# Nanobody variants against bacterial aldehyde-alcohol dehydrogenase

A phenylalanine on a helix of the target, bacterial aldehyde-alcohol dehydrogenase, marked this site, where it met both CDR1 and CDR2 of the starting nanobody. Every structure and binding outcome described here was computed, and none was measured.

Target sequence: MDMPKSLCAFGGLDAVTHALEAYVSVLASEFSDGQALQALKLLKENLPASYNEGSKNPVARERVHSAATIAGIAFANAFLGVCHSMAHKLGSQFHIPHGLANALLISNVIRYNANDNPTKQTAFSQYDRPQARRRYAEIADHLGLSAPGDRTAAKIEKLLAWLESLKAELGIPKSIREAGVQEADFLAHVDKLSEDAFDDQCTGANPRYPLISELKQILLDTYYGREYSEGQTTAKTEAVAAPKAEKKAKKSA

Starting binder: QVQLVESGGGVVQPGRSLRLSCAASGFRIRWNYMGWYRQAPGKQRELVASIDGLSGGTYYADSVKGRFTISRDNSKNTMYLQMNSLKPEDTAVYYCAKVKTGPLYLGDFVWGQGTQVTVSS

Folding the sequences together gives this model.
């Protein structure tokens, strides 16, 4: 029996998000960088063929399997970020496969992280010099997505375009809403999901220190199929002036 | 906790029909690869029909093509196997299955407990 398309798509996209988050992680190193870039190259070259051709292309299948292992090595050393933090909570609350949840979130997480002037919410020195924007552009270069003379913003848009094209080819819905999560159910849980994602172990490795409200905005944008942008108002909830960032006090049991 | 519970088996005469159900909990069948397998006494378990939740693609073993139809009701989180024109050769324990995803994306199966189908004159 051929590998099911769903297994290939969700497993492959999870590996893509592993490598992407490991590369921009505050814990990234020369070792994990090489693994992340190699995994992404293999996935870009082989995931569509593995999905479409299955057992008729055993080389593509083998290379996707290798890429998933390599991405696993990368994140074991560099860890992950808020995409996985949110995906885990989204998946457990709404019974969405882990790879689907990551695929839904990754583009807006990239837009969120790719900011050279984030509001600093902590004294921890790893946030003093934001590097995610430059490192996403390096991924675009490594994958051959950029052209000579492209500026950083153009490289990042080409990375996002490739990701969205890949997701479309693999049949991934464009939003959490299209994945079948009802609006009232999502809105009833989005505050708790945002709080739980902020407390997730993966969040500490994210290249941008988040506010709970920023995680909520990413979740809302991803629910309604919108692109995250800095300073946008929350849509589809009763809009109020965004509250001042309040770090949640130590969670009591 | 992923669970699969089959029902609808029984004893029928050749040429008759049965409809099997597989109620799923702990996950959404909408996004998962699901299948019906069967095992006759003394034989290995074999794939009968499958449906890929993502693509909607279906597969049928040659021995059941044109007689069996796999379907699902996503709102009830339930998969079905409509078995028409049953033959004595269809006698087996029927299992529903879900592909199990792991950290390396090497799937195995989560199995139900099975439901007996006996076709005899």
């Amino acid at each position: 029996m051929d590998m099911p398309k769903s297994l290939c798509a969700f497993g492959g996209l999870d590996a893509v998000t592993h490598a992407l988050e490991a590369y921009v992680s505050v814990l990234a190193s020369e070792f994990s960088d090489g693994q992340a870039l190699q995994a992404l190259k293999l996935l870009k070259e082989n995931l569509p063929a593995s999905y479409n051709e299955g057992s008729k292309n055993p080389v593509a299948r083998e290379r996707v399997h290798s890429a998933a292992t390599i991405a696993g090595i990368a994140f074991a050393n560099a860890f992950l970020g808020v995409c996985h933090s949110m995906a885990h909570k989204l998946g457990s609350q709404f019974h969405i496969p882990h790879g689907l949840a990551n695929a839904l979130l990754i583009s807006n997480v990239i837009r969120y992280n790719a900011n050279d002037n984030p509001t600093k919410q902590t004294a921890f020195s790893q946030y003093d010099r934001p590097q995610a924007r430059r490192r996403y552009a390096e991924i675009a270069d490594h994958l051959g997505l950029s052209a000579p003379g492209d500026r950083t913003a153009a490289k990042i848009e080409k990375l996002l375009a490739w990701l969205e094209s890949l997701k479309a080819e693999l049949g991934i819905p464009k939003s959490i809403r299209e994945a079948g999560v009802q609006e009232a159910d999502f809105l009833a849980h989005v505050d708790k999901l945002s709080e739980d994602a902020f407390d997730d172990q993966c969040t500490g490795a994210n290249p941008r220190y988040p506010l709970i409200s920023e995680l909520k905005q990413i979740l809302l944008d991803t629910y309604y199929g919108r692109e995250y942008s800095e300073g946008q108002t929350t849509a589809k909830t009763e809009a109020v002036a965004a509250p001042k960032a309040e770090k949640k006090a130590k969670k009591s049991a | 906790q992923v669970q699969l519970v089959e029902s609808g088996g029984g004893v029928v005469q050749p040429g008759r029909s049965l409809r099997l159900s597989c109620a799923a909990s702990g996950f959404r069948i909408r996004w998962n690869y699901m299948g019906w397998y069967r095992q006759a006494p003394g034989k290995q378990r074999e794939l009968v029909a499958s449906i890929d939740g993502l693509s909607g693609g279906t597969y049928y073993a040659d021995s059941v093509k044109g007689r069996f139809t796999i379907s699902r009701d996503n709102s009830k989180n339930t998969m079905y196997l409509q078995m028409n024109s049953l033959k004595p050769e269809d006698t087996a324990v029927y299992y529903c299955a879900k592909v199990k995803t792991g950290p390396l994306y090497l799937g195995d199966f989560v199995w139900g407990q099975g439901t007996q189908v006996t076709v005899s004159s």

In the starting model, binder W31 lay against target F10, P97, L100, P173 and A179, while binder D52 hydrogen-bonded to the backbone of target K5 and S6. Each mutant was made from, and compared with, the baseline, meaning the best design up to that point.

## L to Y at position 54

Binder L54, in CDR2, rested on target S6 and F10. With tyrosine there, the binder was predicted to hold the target about as firmly, and leucine stayed.

Y54 also reached target K5, A9 and Y51, with hydrogen bonds to Y51 and the L170 backbone. The binder shifted, bringing its V2 onto target H95 but taking its W31 off target F10, so gains and losses may have cancelled.

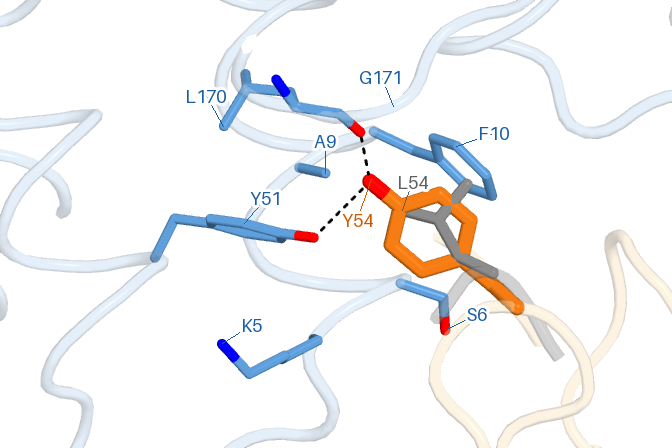
L to Y at position 54, with the old side chain gray, the new one orange, and target residues including S6, F10 and Y51 blue. Throughout, dashed lines are the polar contacts of just the one model drawn; the text goes by what most predictions agree on, which may be fewer bonds.

## Y to M at position 33 and S to M at position 55

Binder Y33, in CDR1, touched target P4, and binder S55, in CDR2, touched target K5. For this mutant, predicted binding deteriorated, and neither methionine was kept. No reliable pose emerged to show which mutation was responsible.

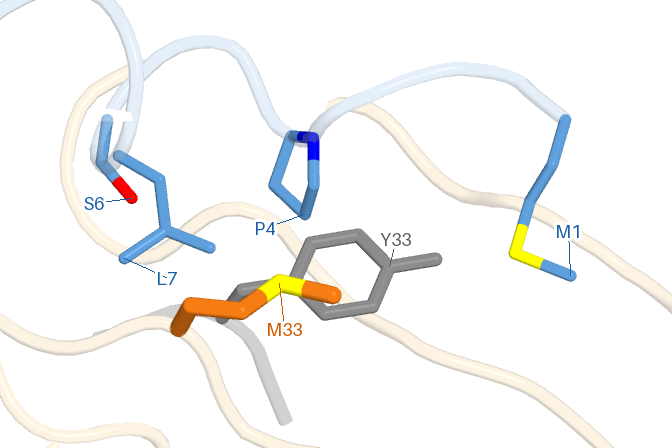
Y to M at position 33, with target M1, P4, S6 and L7.

## S to V at position 55

This mutation replaced only the small, polar serine beside target K5. Bearing valine, the binder was predicted to bind less strongly, so serine remained. The pose was uncertain, but a branched, nonpolar side chain may have suited this loop poorly.

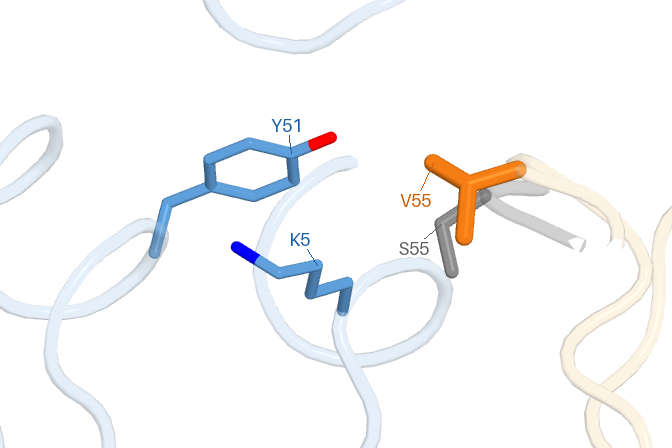
S to V at position 55, with target K5 and Y51.

## Y to L at position 33

Leucine replaced the binder's aromatic ring against target P4. In the prediction this seemed to hurt binding, and it was dropped. The mutant could not be placed with confidence, although flat rings often stack well on proline, which leucine may have failed to match.

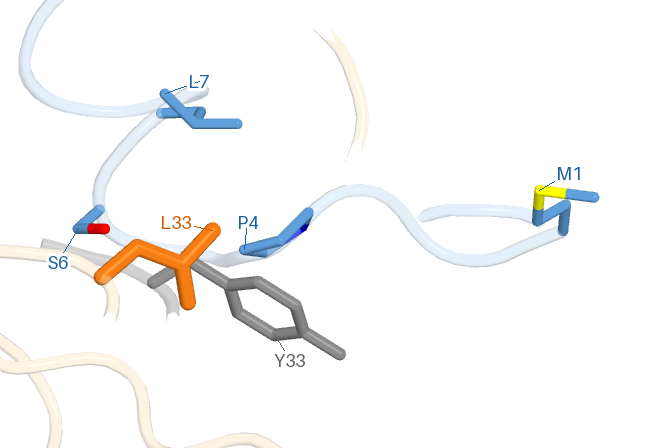
Y to L at position 33, near target M1 and P4.

## T to D at position 101

Binder T101, in CDR3, leaned on target L7. Aspartate made predicted binding much stronger, and this mutant became the baseline. D101 had no consistent partner on the target in this model, so its contacts did not explain the gain.

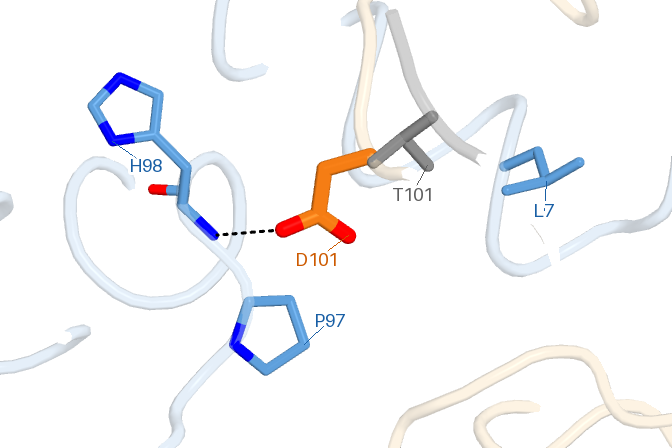
T to D at position 101, with target L7, P97 and H98.

## L to W at position 54 and K to D at position 100

Binder L54 touched target S6 and F10, whereas K100, in CDR3, made no lasting contact. With both mutations, the binder was predicted to hold the target far less firmly, and the baseline stood. There was no dependable pose, and the bulk of tryptophan, the charge reversal or both could have been responsible.

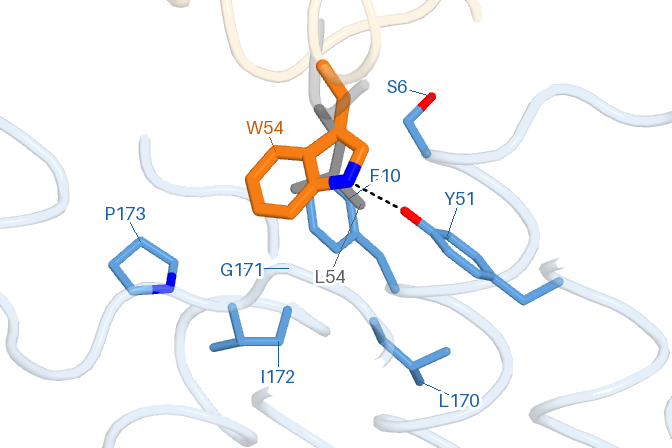
L to W at position 54, with target residues including S6, F10 and Y51.

## S to W at position 55 and D to L at position 101

Binder S55 sat against target K5, while binder D101 lacked a regular partner. For this mutant, computed binding deteriorated sharply, and it was set aside. Its placement was unresolved. Losing the helpful aspartate plausibly contributed, but that effect could not be separated from the tryptophan's.

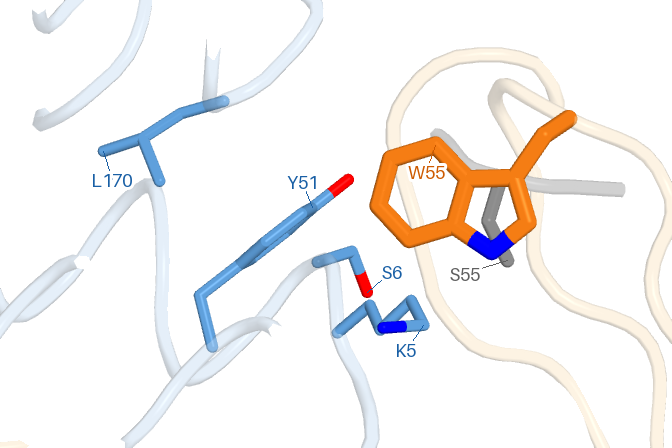
S to W at position 55, laid onto the baseline's pose, with target K5, S6, Y51 and L170.

## S to T at position 55 and D to G at position 101

These mutations added a methyl group beside target K5 and removed the acidic side chain of binder D101. Bearing both, the binder was expected to bind much less strongly, and neither was retained. No trustworthy pose was found, though the result again fitted a preference for S55, D101 or both.

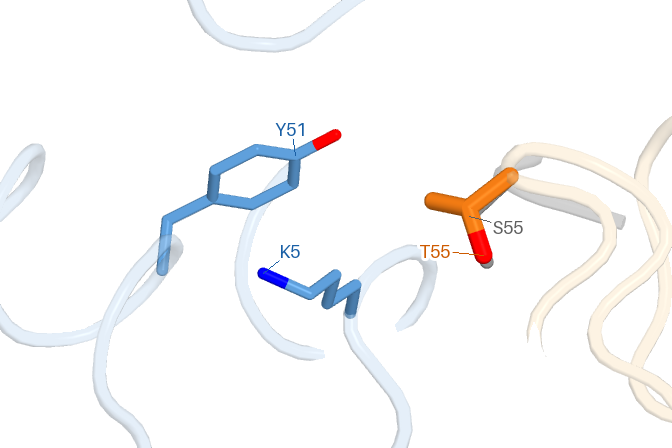
S to T at position 55, with target K5 and Y51.

## G to P at position 26 and R to Q at position 28

In CDR1, the backbone of binder G26 hydrogen-bonded to target H95. Binder R28 touched the same histidine and bonded to the backbone of target F94 and G180. The pair of mutations seemed to help modelled binding, and both joined D101 in the baseline.

P26 now rested on target H95, while Q28 lay against target G180 and hydrogen-bonded to the A179 backbone. Proline may have stiffened the loop while offering the histidine a nonpolar surface, but this mutant alone could not divide the credit.

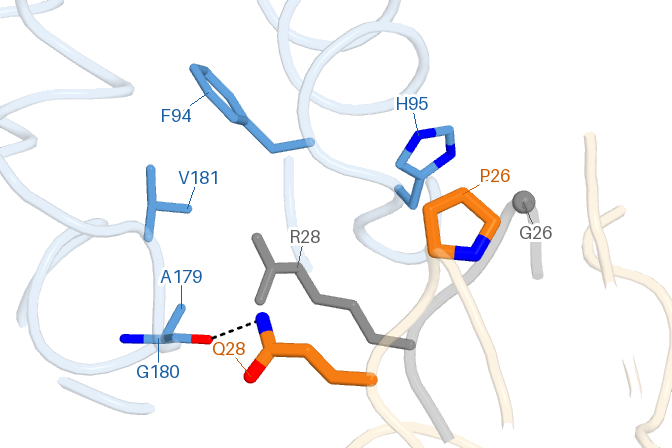
G to P at position 26 and R to Q at position 28, with target F94, H95, A179 and G180.

## W to Y at position 31

Binder W31, in CDR1, covered target F10, P97, L100, P173 and A179 and hydrogen-bonded to the A179 backbone. Tyrosine made predicted binding far weaker, so tryptophan stayed.

Y31 kept the bond and picked up target H95 and I96, but lost F10 and P173. As the pose moved, binder Q28 left target A179 and G180 for the F94 backbone, and binder S55 left target K5. The smaller ring probably could not span this hydrophobic patch.

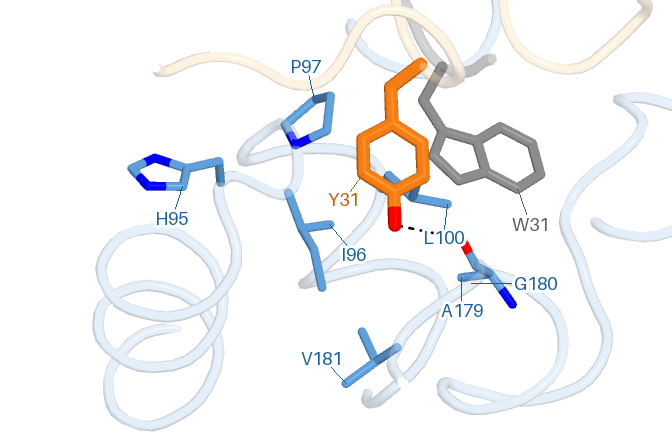
W to Y at position 31, with target residues including H95, P97, L100 and A179.

## Y to F at position 33 and L to G at position 106

Binder Y33 lay on target P4, and L106, in CDR3, had no stable contact. With these mutations, the binder was predicted to hold the target less firmly, and both were discarded.

F33 still touched target P4, and G106 found no steady partner, so the contacts left the decline unexplained. The missing hydroxyl or a looser CDR3 could have mattered.

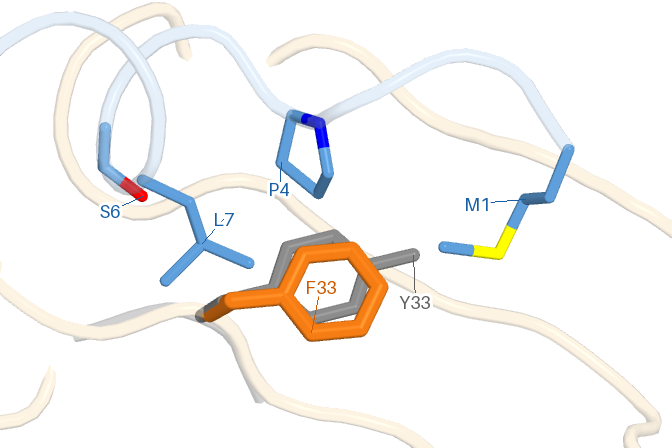
Y to F at position 33, with target M1, P4, S6 and L7.

## P to G at position 26

This mutation removed the binder's proline ring from target H95 while leaving binder Q28 in place. For this mutant, predicted binding deteriorated greatly, and proline was retained.

G26 regained its backbone bond to target H95, and binder Y105 reached target P4. However, binder Q28 traded target A179 and G180 for the F94 backbone, and binder D101 lost a contact with target P97 that it had made in the baseline. Proline therefore appeared to matter in its own right, perhaps by holding CDR1 in shape.

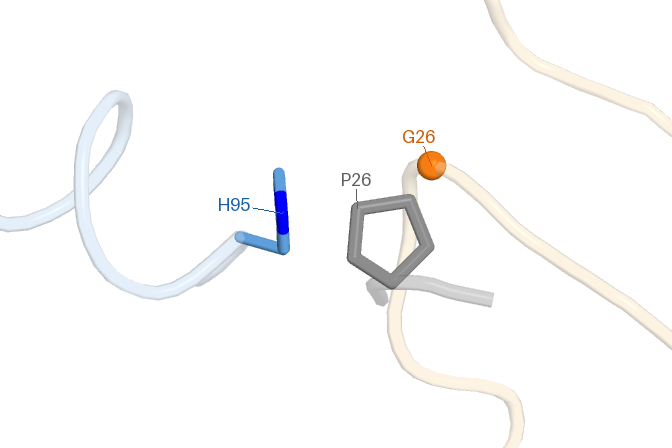
P to G at position 26, with target H95.

## Y to G at position 33 and L to V at position 106

Glycine removed the binder's ring from target P4, and valine shortened a CDR3 side chain with no persistent contact. Bearing both, the binder was predicted to bind far less strongly, leaving the baseline unchanged. The pose was unreliable. Lost packing on P4 was a plausible cause, although valine may have contributed.

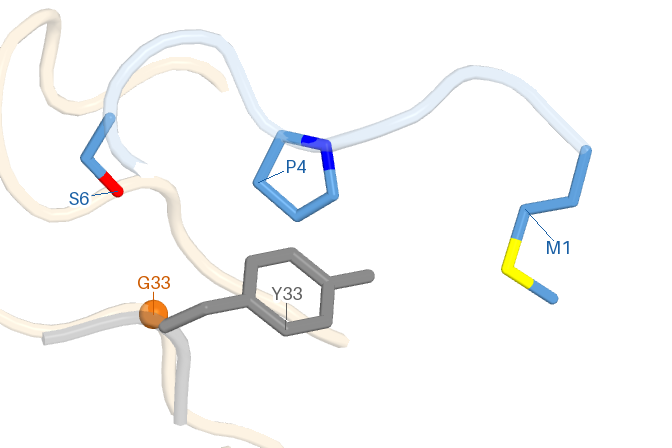
Y to G at position 33, with target M1, P4 and S6.

## L to N at position 54

In this baseline, binder L54 touched target S6, F10 and G171. Asparagine, similar in size but polar, seemed to hurt computed binding and was not adopted.

N54 stayed on target S6 and hydrogen-bonded to the L170 backbone, but lost F10 and G171. Since the tolerated tyrosine had kept F10, nonpolar contact with that ring probably counted for more than the new bond.

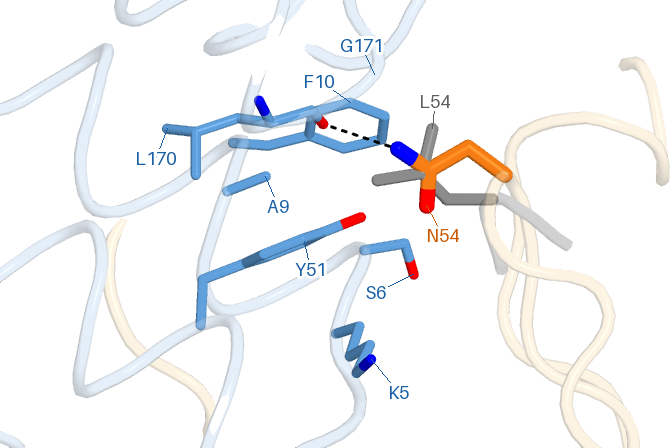
L to N at position 54, with target residues including S6, F10, L170 and G171.

## G to D at position 57 and Y to M at position 105

Binder G57, in CDR2, made no steady contact, and Y105, in CDR3, only grazed target L7. Together the mutations made predicted binding stronger, and both entered the baseline.

D57 formed a salt bridge with target K5, while M105 had no regular partner. Binder D101 lost its contact with target P97 and a hydrogen bond to the H98 backbone. The new charge pair offered the likeliest explanation, but neither mutation was tried alone.

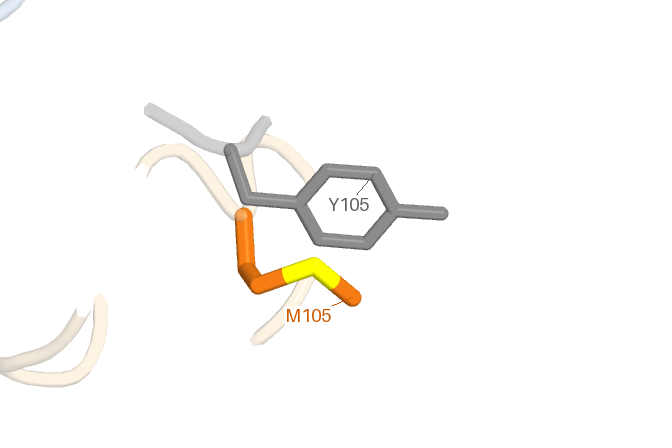
Y to M at position 105, with no target residue near enough to be drawn.

## P to G at position 26 and Y to F at position 33

Binder P26 rested on target H95, and binder Y33 now touched target M1 as well as P4. With both replaced, the binder was predicted to hold the target less firmly, and the baseline was kept.

F33 preserved the tyrosine's contacts, and the G26 backbone bonded to target H95. Binder Q28 again switched its hydrogen bond from target A179 to F94, and binder L54 lost target G171. This resembled the earlier removal of proline, although the share due to phenylalanine remained unknown.

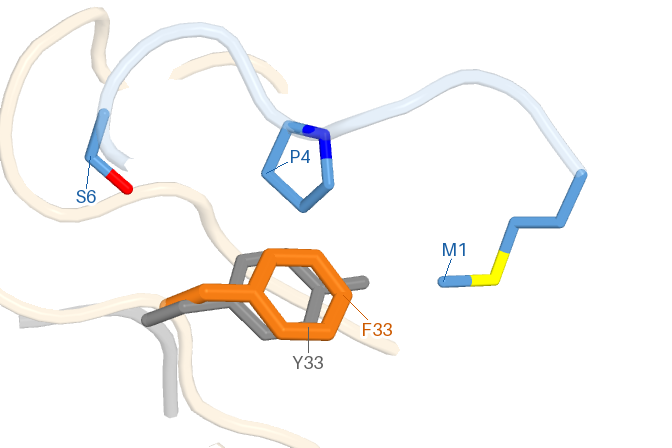
Y to F at position 33, with target M1, P4 and S6.

## The resulting design and the target's preferences

The best design overall: QVQLVESGGGVVQPGRSLRLSCAASPFQIRWNYMGWYRQAPGKQRELVASIDGLSGDTYYADSVKGRFTISRDNSKNTMYLQMNSLKPEDTAVYYCAKVKDGPLMLGDFVWGQGTQVTVSS

It carried G to P at position 26, R to Q at position 28, G to D at position 57, T to D at position 101 and Y to M at position 105. Its predicted binding was far better than that of the starting binder, and its interface was modelled with confidence.

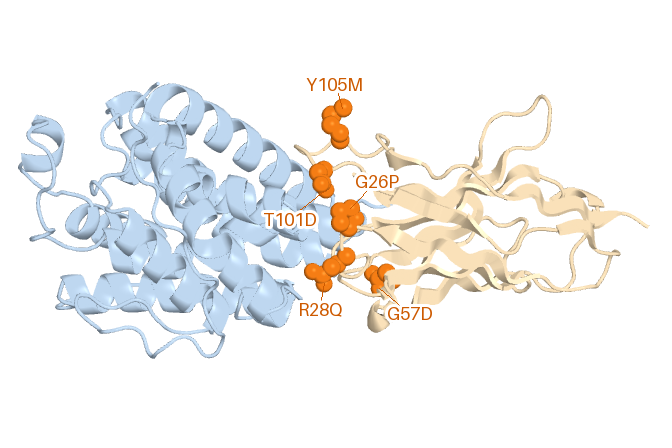
The whole final complex, with the target pale blue, the binder pale orange and the side chains that differ from the start as orange spheres.

The predictions favored a hydrophobic center, with binder W31 spanning the patch around target F10, P97 and P173, and leucine or tyrosine at position 54 also covering F10. Around it they favored binder P26 against target H95, accompanied by Q28 at target A179 and G180, and binder Y33 on target M1 and P4.

Near target K5 and S6, the favored binder residues were small or acidic: D52, which was never varied, S55, and D57, which arrived together with M105. In CDR3, aspartate was strongly preferred to threonine at position 101 for reasons the contacts did not reveal, and L106 ended up against target P4 and L7.

The predictions argued against a smaller ring at position 31, glycine at 26 alongside Q28, a nonaromatic residue at 33, asparagine at 54 and larger side chains at 55, although only valine was tested alone there. Extra hydrogen bonds brought no predicted gain when packing on target F10 was lost with them.